Fitting a nanobody to FAD synthase

A glutamate on a strand of FAD synthase, from the archaeal TACK group, sat between a hydrophobic patch and the charged side of a helix, at the site this nanobody was modelled against. Every structure and outcome here was computed, and none was confirmed by experiment.

Target sequence: MDSEESGRKDKIVLAEGTFDLLHYGHIHYLTNAKKAGGENSKLIVIVARDKTVEKLKGRKPIIPEDQRRAIVESLKVVDEAILGYEDMDMGKVIEKIKPDIIALGYDKKEVEEYLKKYVREKNLNIEVIRIGKFGDKEPSSSSSIRKKIIEEYQSQSNSNKSE

Starting nanobody: QVQLVESGGGLVQAEGSLRLSCLVSGDIDRFYSMGWYRQAPGKQREFVARIYILGDIAYADSVRGRFTISKDNSKKTLYLQMGSLQPEDTAVYYCRLFGSSTYWGQGTQVTVSS

Predicted complex (target, then binder):
Amino acid sequence: MDSEESGRKDKIVLAEGTFDLLHYGHIHYLTNAKKAGGENSKLIVIVARDKTVEKLKGRKPIIPEDQRRAIVESLKVVDEAILGYEDMDMGKVIEKIKPDIIALGYDKKEVEEYLKKYVREKNLNIEVIRIGKFGDKEPSSSSSIRKKIIEEYQSQSNSNKSE
Amino acid sequence: QVQLVESGGGLVQAEGSLRLSCLVSGDIDRFYSMGWYRQAPGKQREFVARIYILGDIAYADSVRGRFTISKDNSKKTLYLQMGSLQPEDTAVYYCRLFGSSTYWGQGTQVTVSS
């Protein structure tokens, strides 16, 4: 047993997405979502169903939903990954999961605004946040390129701190 | 504190049926996915069936069509209806609760005679 689990003080963070063709931008998003809940947080990820994505974009994701869910659940920062409802009813999701924090992707400003209004109108104790972007034009390509970019950002950040 | 207590195991002839129950006691307020796993002697614990918190159900290929998982929230009880049992289903069956901490029951023995 991991003895530091006290139970009732753990924050539950809810994240969502399609997570098709997983890349580092997804990892950055989920890692920061987990961090937003603090040391003992639990990250639950809603993975969009194939039919949901098809209705919204006109075609299915490349990777089938059961595999996308399983891949996301295998990530170190993810405590559970589950398939969402076909109708994407966030009210039902909130009722079942009762999250403390809903963490949205960088491109979900309108969803963030909607959910903040929803939370306020329903008097829910839920924090809605949006996670910042990692690298605008990052290819999900070779690990050596990713390594260089991460080190360059760290070098720039450290130089700024020394001023 | 949460406790999981399995029951309903026993000795049954091949092609027989059993119904396992898992009573959940204690304060459960979140993360309500539940599942069944089993461990045969000398083997690793393996997945059998899972109900996700939003209602989806998954089965291992070896039991699909023969086993049915269900949950009664009012009784705080998870069930596994096992049909068409074979000697290969002989194992200790464990209940699992997903949540802020992963909980396991102590297991119930199922033995299927040939």
């Amino acid at each position: 047993m991991d003895s530091e689990e006290s139970g009732r003080k753990d924050k539950i963070v809810l994240a969502e997405g399609t997570f098709d063709l997983l890349h580092y931008g997804h990892i950055h998003y989920l890692t920061n979502a987990k961090k937003a809940g603090g040391e003992n947080s639990k990250l639950i990820v809603i993975v969009a169903r194939d039919k949901t994505v098809e209705k919204l974009k006109g075609r299915k994701p490349i990777i089938p939903e059961d595999q996308r869910r399983a891949i996301v659940e295998s990530l170190k920062v993810v405590d559970e990954a589950i398939l969402g409802y076909e109708d994407m009813d966030m009210g039902k999701v909130i009722e079942k999961i009762k999250p403390d924090i809903i963490a949205l992707g960088y491109d979900k400003k309108e969803v963030e605004e909607y959910l903040k209004k929803y939370v306020r109108e329903k008097n829910l104790n839920i924090e809605v946040i949006r996670i910042g972007k990692f690298g605008d034009k990052e290819p999900s390509s070779s690990s050596s390129i990713r390594k260089k970019i991460i080190e360059e950002y760290q070098s720039q950040s450290n130089s700024n701190k020394s001023e | 504190q949460v406790q999981l207590v399995e029951s309903g195991g026993g000795l049954v002839q091949a092609e027989g049926s059993l119904r396992l129950s898992c009573l959940v006691s204690g304060d459960i307020d979140r993360f309500y996915s539940m599942g069944w796993y089993r461990q045969a002697p000398g083997k690793q614990r393996e997945f059998v069936a899972r109900i996700y918190i939003l209602g989806d159900i998954a089965y291992a290929d070896s039991v699909r069509g023969r086993f049915t998982i269900s949950k009664d929230n009012s009784k705080k009880t998870l069930y596994l209806q096992m049909g068409s049992l074979q000697p290969e289903d002989t194992a200790v069956y464990y209940c699992r609760l997903f949540g802020s901490s992963t909980y396991w029951g102590q297991g119930t023995q199922v033995t299927v005679s040939s």

Numbering runs sequentially along each chain, not by an antibody scheme. That glutamate was the target's E80, and it met the binder's S33 in CDR1 and R50 in CDR2. The binder's Y52, I53 and L54 lay against the target's I82, while its D56 paired with the target's R49. Each step made one or more swaps in the reference, meaning the best design so far.

The first change was Y to F at position 52, and the predicted hold on the target was tighter. The tyrosine had hydrogen-bonded to the target's R69 and packed against R69 and I82. Phenylalanine kept the packing without the bond, so the hydroxyl appeared dispensable, though the contacts did not explain the gain. This became the reference.

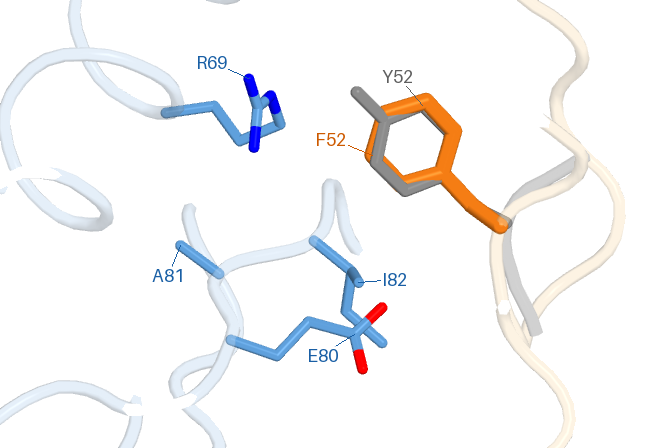
Y to F at position 52, with the old side chain gray, the new one orange and target residues R69, E80, A81 and I82 blue. Throughout, dashed lines are the polar contacts of just the one model drawn; the text goes by what most predictions agree on, which may be fewer bonds.

Where F to Y at position 52 and F to G at position 98 were made, predicted affinity fell sharply. No reliable binding arrangement emerged. The starting design had docked with Y52, which pointed to the glycine in CDR3. The binder's F98 had only grazed the target's E80, so its ring may have mattered for supporting the loop.

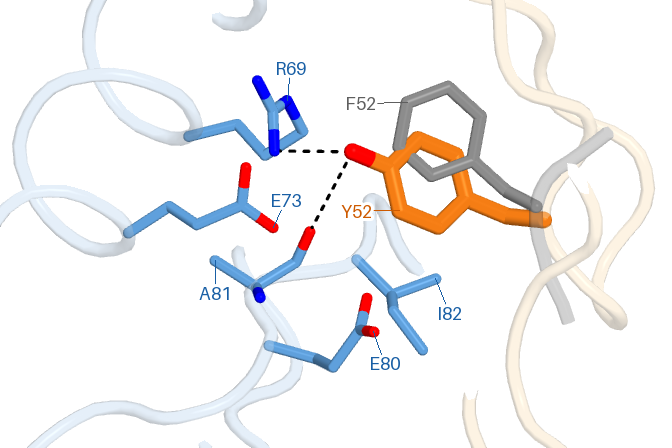
F to Y at position 52, near target residues R69, E73, E80 and I82.

Adding S to T at position 33, R to K at 50, I to V at 53 and L to V at 54 was expected to make binding much weaker. The model could not place this variant with confidence. These conservative swaps disturbed both of the binder's polar links to the target's E80 and shortened both side chains on the patch around I82, so none could be singled out.

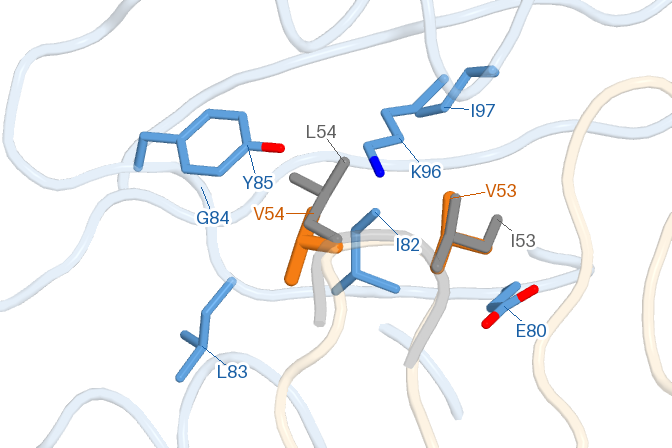
L to V at position 54 and I to V at 53, laid onto the earlier pose near target I82, Y85 and I97.

After L to I at position 54, D to M at 56, G to W at 99 and S to Q at 100, predicted binding was greatly reduced. The docking became uncertain. Methionine gave up the salt bridge to the target's R49, isoleucine reshaped the contact with I82 and Y85, and bulkier side chains arrived near K42. Any of these could have contributed.

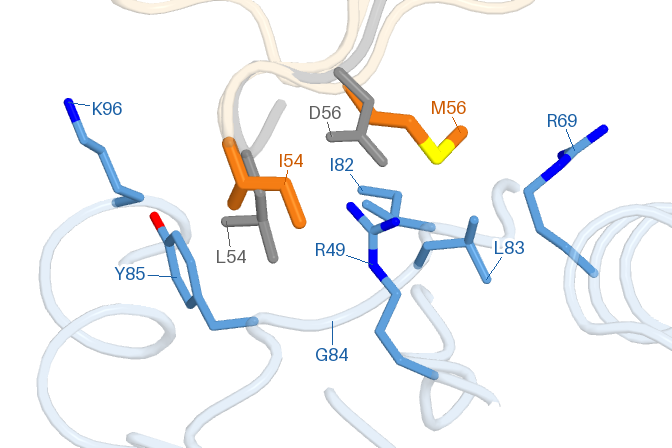
L to I at position 54 and D to M at 56, near target R49, I82 and Y85.

The next change, S to N at position 33, left the modelled hold far looser. No dependable pose remained. Serine had hydrogen-bonded to the target's E80, and although asparagine can also donate a hydrogen bond, its larger amide probably did not suit the spacing. Made alone, this swap showed how sensitive the position was.

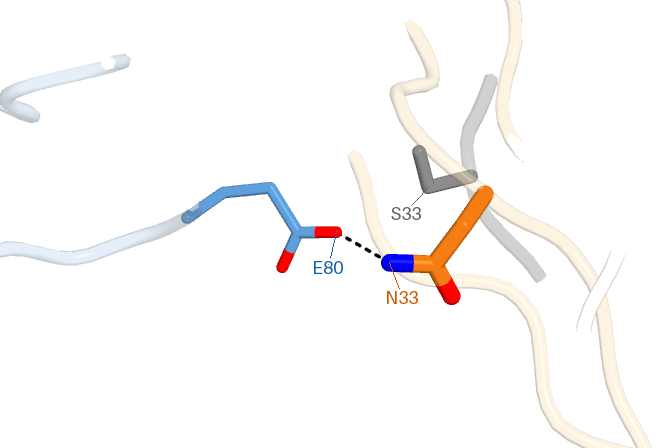
S to N at position 33, beside target E80.

With F to I at position 52 and L to R at 54, computed affinity dropped steeply. The binder found no convincing seat. It had lost the ring against the target's R69 and I82, and gained a positive charge where leucine had met I82, Y85, V93 and K96. That largely hydrophobic surface seemed a poor home for arginine, though the swaps were not separated.

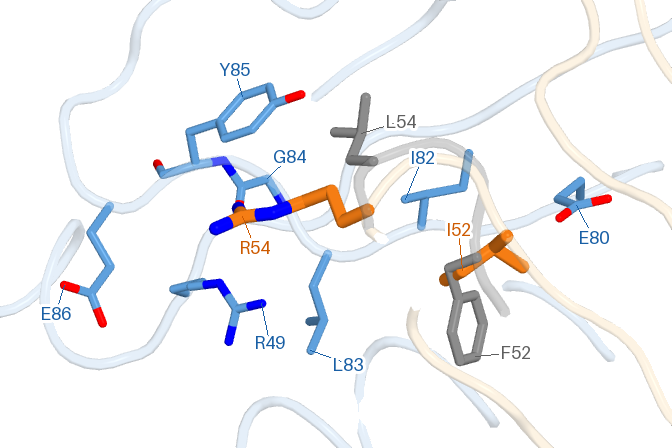
L to R at position 54 and F to I at 52, near target E80, I82 and Y85.

Introducing F to D at position 31 and L to Y at 54 made predicted binding much weaker. The complex could not be modelled reliably. Aspartate could not reproduce the ring's packing on the target's I12 and K42, and tyrosine may have been too bulky for the leucine's place beside Y85. Either could have been responsible.

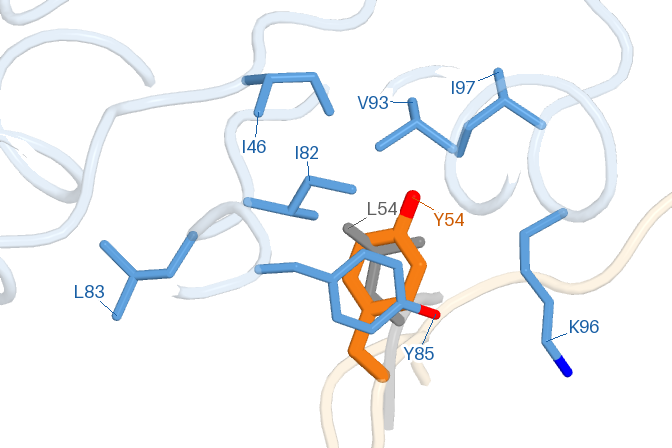
L to Y at position 54, near target I82, Y85, V93 and K96.

Binding after I to K at position 53 and S to I at 100 was, by prediction, heavily reduced. The binder's placement was again unresolved. Its I53 had rested on the target's I82 and I97, whereas S100 had only brushed K42. A charge against those isoleucines was the more obvious suspect, but it was not tested alone.

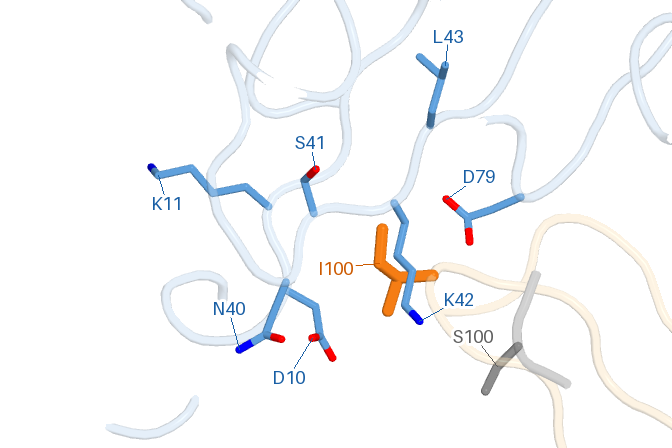
S to I at position 100, laid onto the earlier pose near target D10, K42 and D79.

The following step combined A to E at position 58 with S to R at 101, and the predicted hold was far tighter. Neither old residue had made steady contact. The binder's E58 formed a salt bridge with the target's R69, despite the like charge of E73 nearby, while R101 lightly touched R8 and K42. The pose also shifted: the binder's R30 let go of the target's D10, I12 and D100, and its Y32 settled on I12 and I44 and hydrogen-bonded to the backbone of I97. The new charge pair plausibly helped, but credit belonged to both swaps together. This became the reference.

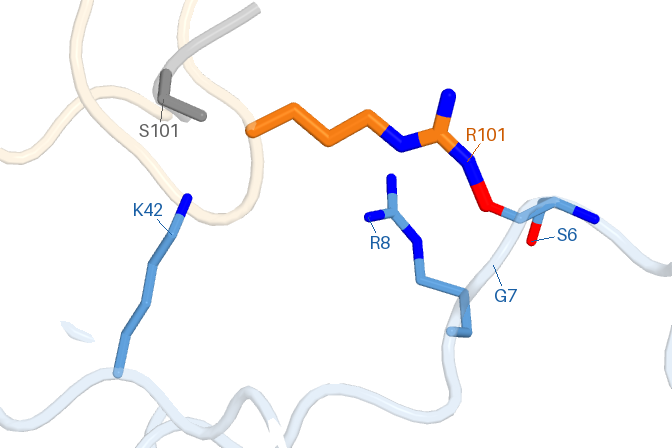
S to R at position 101, with the old binder laid onto the new pose near target R8 and K42.

Where R to K at position 30, Y to F at 32, S to V at 33 and F to L at 52 were made, modelled affinity plunged. No trustworthy pose was found. The swaps removed the hydroxyls that had reached the target's I97 backbone and E80, along with the ring on I82. The loss of serine echoed the earlier sensitivity at position 33, without proving it the cause.

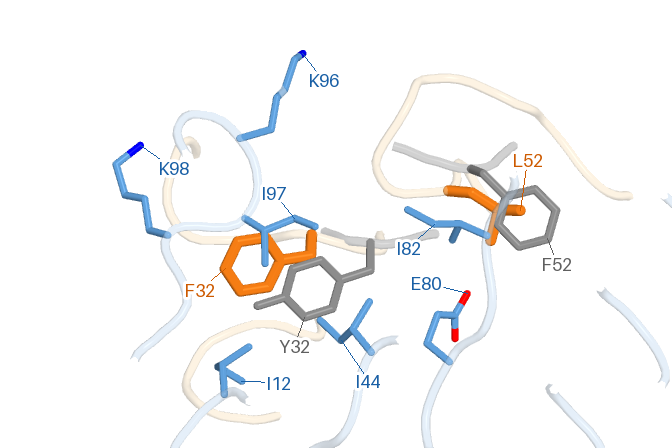
Y to F at position 32 and F to L at 52, near target I12, I44, E80 and I82.

Adding Y to L at position 32 and F to W at 52 was predicted to weaken binding greatly. This time the binder still docked. Leucine kept the packing on the target's I12, I44 and I97 but lost the backbone hydrogen bond, and tryptophan traded contact with R69 for I44. The binder's I53 and L54 lost their contacts with the target's K96 and I82 respectively, suggesting that CDR2 sat less snugly.

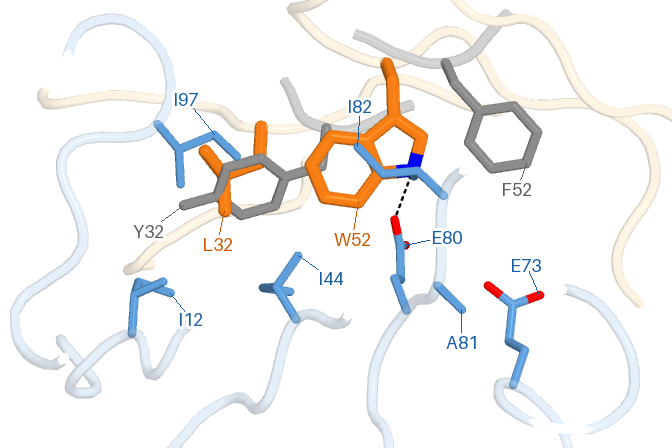
Y to L at position 32 and F to W at 52, near target I12, I44, I82 and I97.

After F to V at position 31, Y to I at 32, I to V at 53 and F to L at 98, predicted binding improved. The binder's V31 just reached the target's K96, and V53 still packed there. Its I32 covered I12, I44 and I97 without tyrosine's hydrogen bond, so that bond was not essential. L98 kept K42 and E80 but released I44 and D79. The binder's G99 and S100 lost backbone bonds to the target's K42, while its R30 returned to I12 and engaged K98. Smaller hydrophobic side chains may have fitted better as a set. This became the reference.

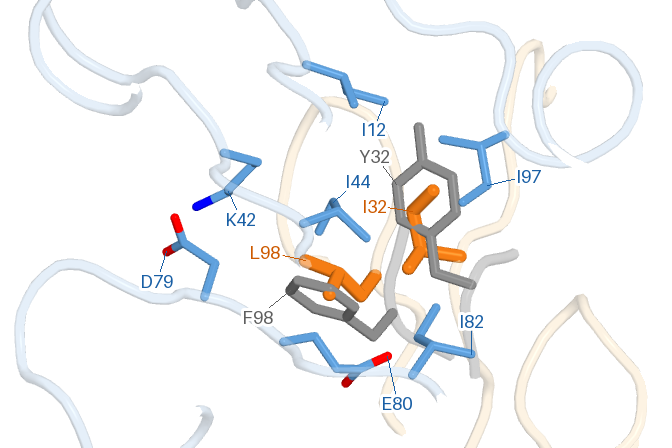
Y to I at position 32 and F to L at 98, near target I12, K42, I44 and E80.

Next came F to W at position 52 alone, and the computed hold was neither tighter nor looser. Tryptophan kept the packing on the target's R69, E80 and I82 and added a hydrogen bond to E80. The larger ring was tolerated in this setting, but the extra bond brought no clear gain, and the reference kept F52.

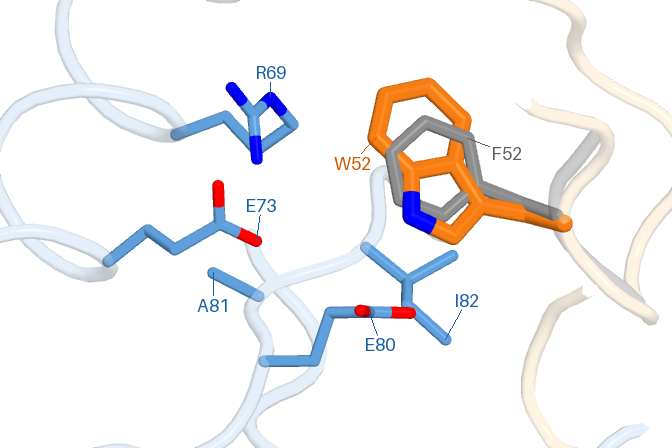
F to W at position 52, near target R69, E80 and I82.

With D to M at position 56 and S to G at 100, predicted affinity slipped. Methionine exchanged the salt bridge to the target's R49 for packing on L83. Glycine gave up serine's packing on I12 and only skimmed D10, I12 and K42. Either loss, or a floppier CDR3, might have accounted for the decline.

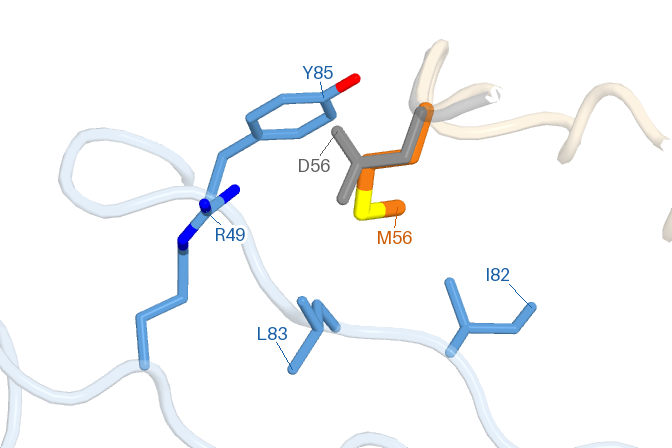
D to M at position 56, near target R49, L83 and Y85.

Adding F to Q at position 52 and D to V at 56 was expected to leave binding about the same. Glutamine still packed on the target's I82 and hydrogen-bonded to E80 and the backbone of A81, while valine made only glancing contact with R49. Neither the ring nor the salt bridge was therefore indispensable, although the new bonds may have offset their loss. The reference stayed unchanged.

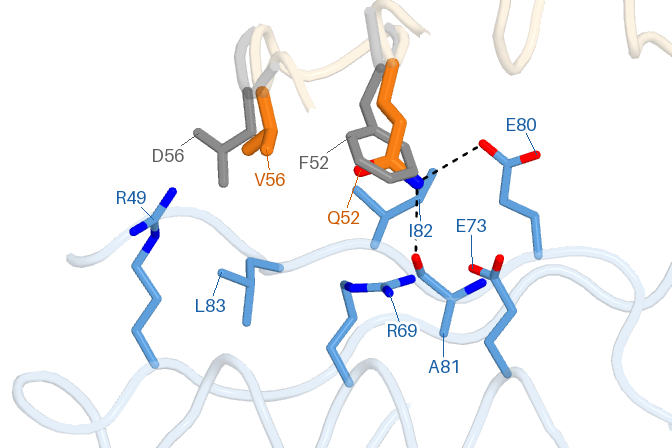
F to Q at position 52 and D to V at 56, near target R49, E80, A81 and I82.

The best design was thus the reference carrying V31, I32, F52, V53, E58, L98 and R101. It had a confidently modelled interface and was predicted to bind far better than the start.

Final nanobody: QVQLVESGGGLVQAEGSLRLSCLVSGDIDRVISMGWYRQAPGKQREFVARIFVLGDIEYADSVRGRFTISKDNSKKTLYLQMGSLQPEDTAVYYCRLLGSRTYWGQGTQVTVSS

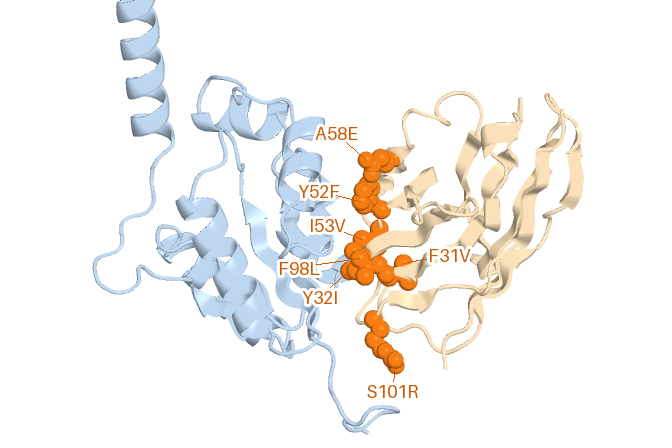
The final complex, with the target pale blue, the binder pale orange and side chains that differ from the start as orange spheres.

For this target, the predictions favored a polar anchor on E80 flanked by hydrophobic packing. The binder's small S33 and its arginines at 50 and 96 supplied the anchor. Isoleucine at 32 covered the target's I12, I44 and I97, while F52, V53 and L54 lay along I82, Y85 and K96, and L98 rested on K42 and E80. Position 52 also accepted tryptophan or glutamine in some settings. Around the rim, the favored design paired charges: the binder's E58 with the target's R69, D56 with R49, R30 with D100 and R101 with D10.

The predictions argued most directly against asparagine at 33 and glycine at 98. More tentatively, since these swaps came only in groups, they discouraged replacing L54 or putting a positive charge at 53 or 54, against the target's hydrophobic patch.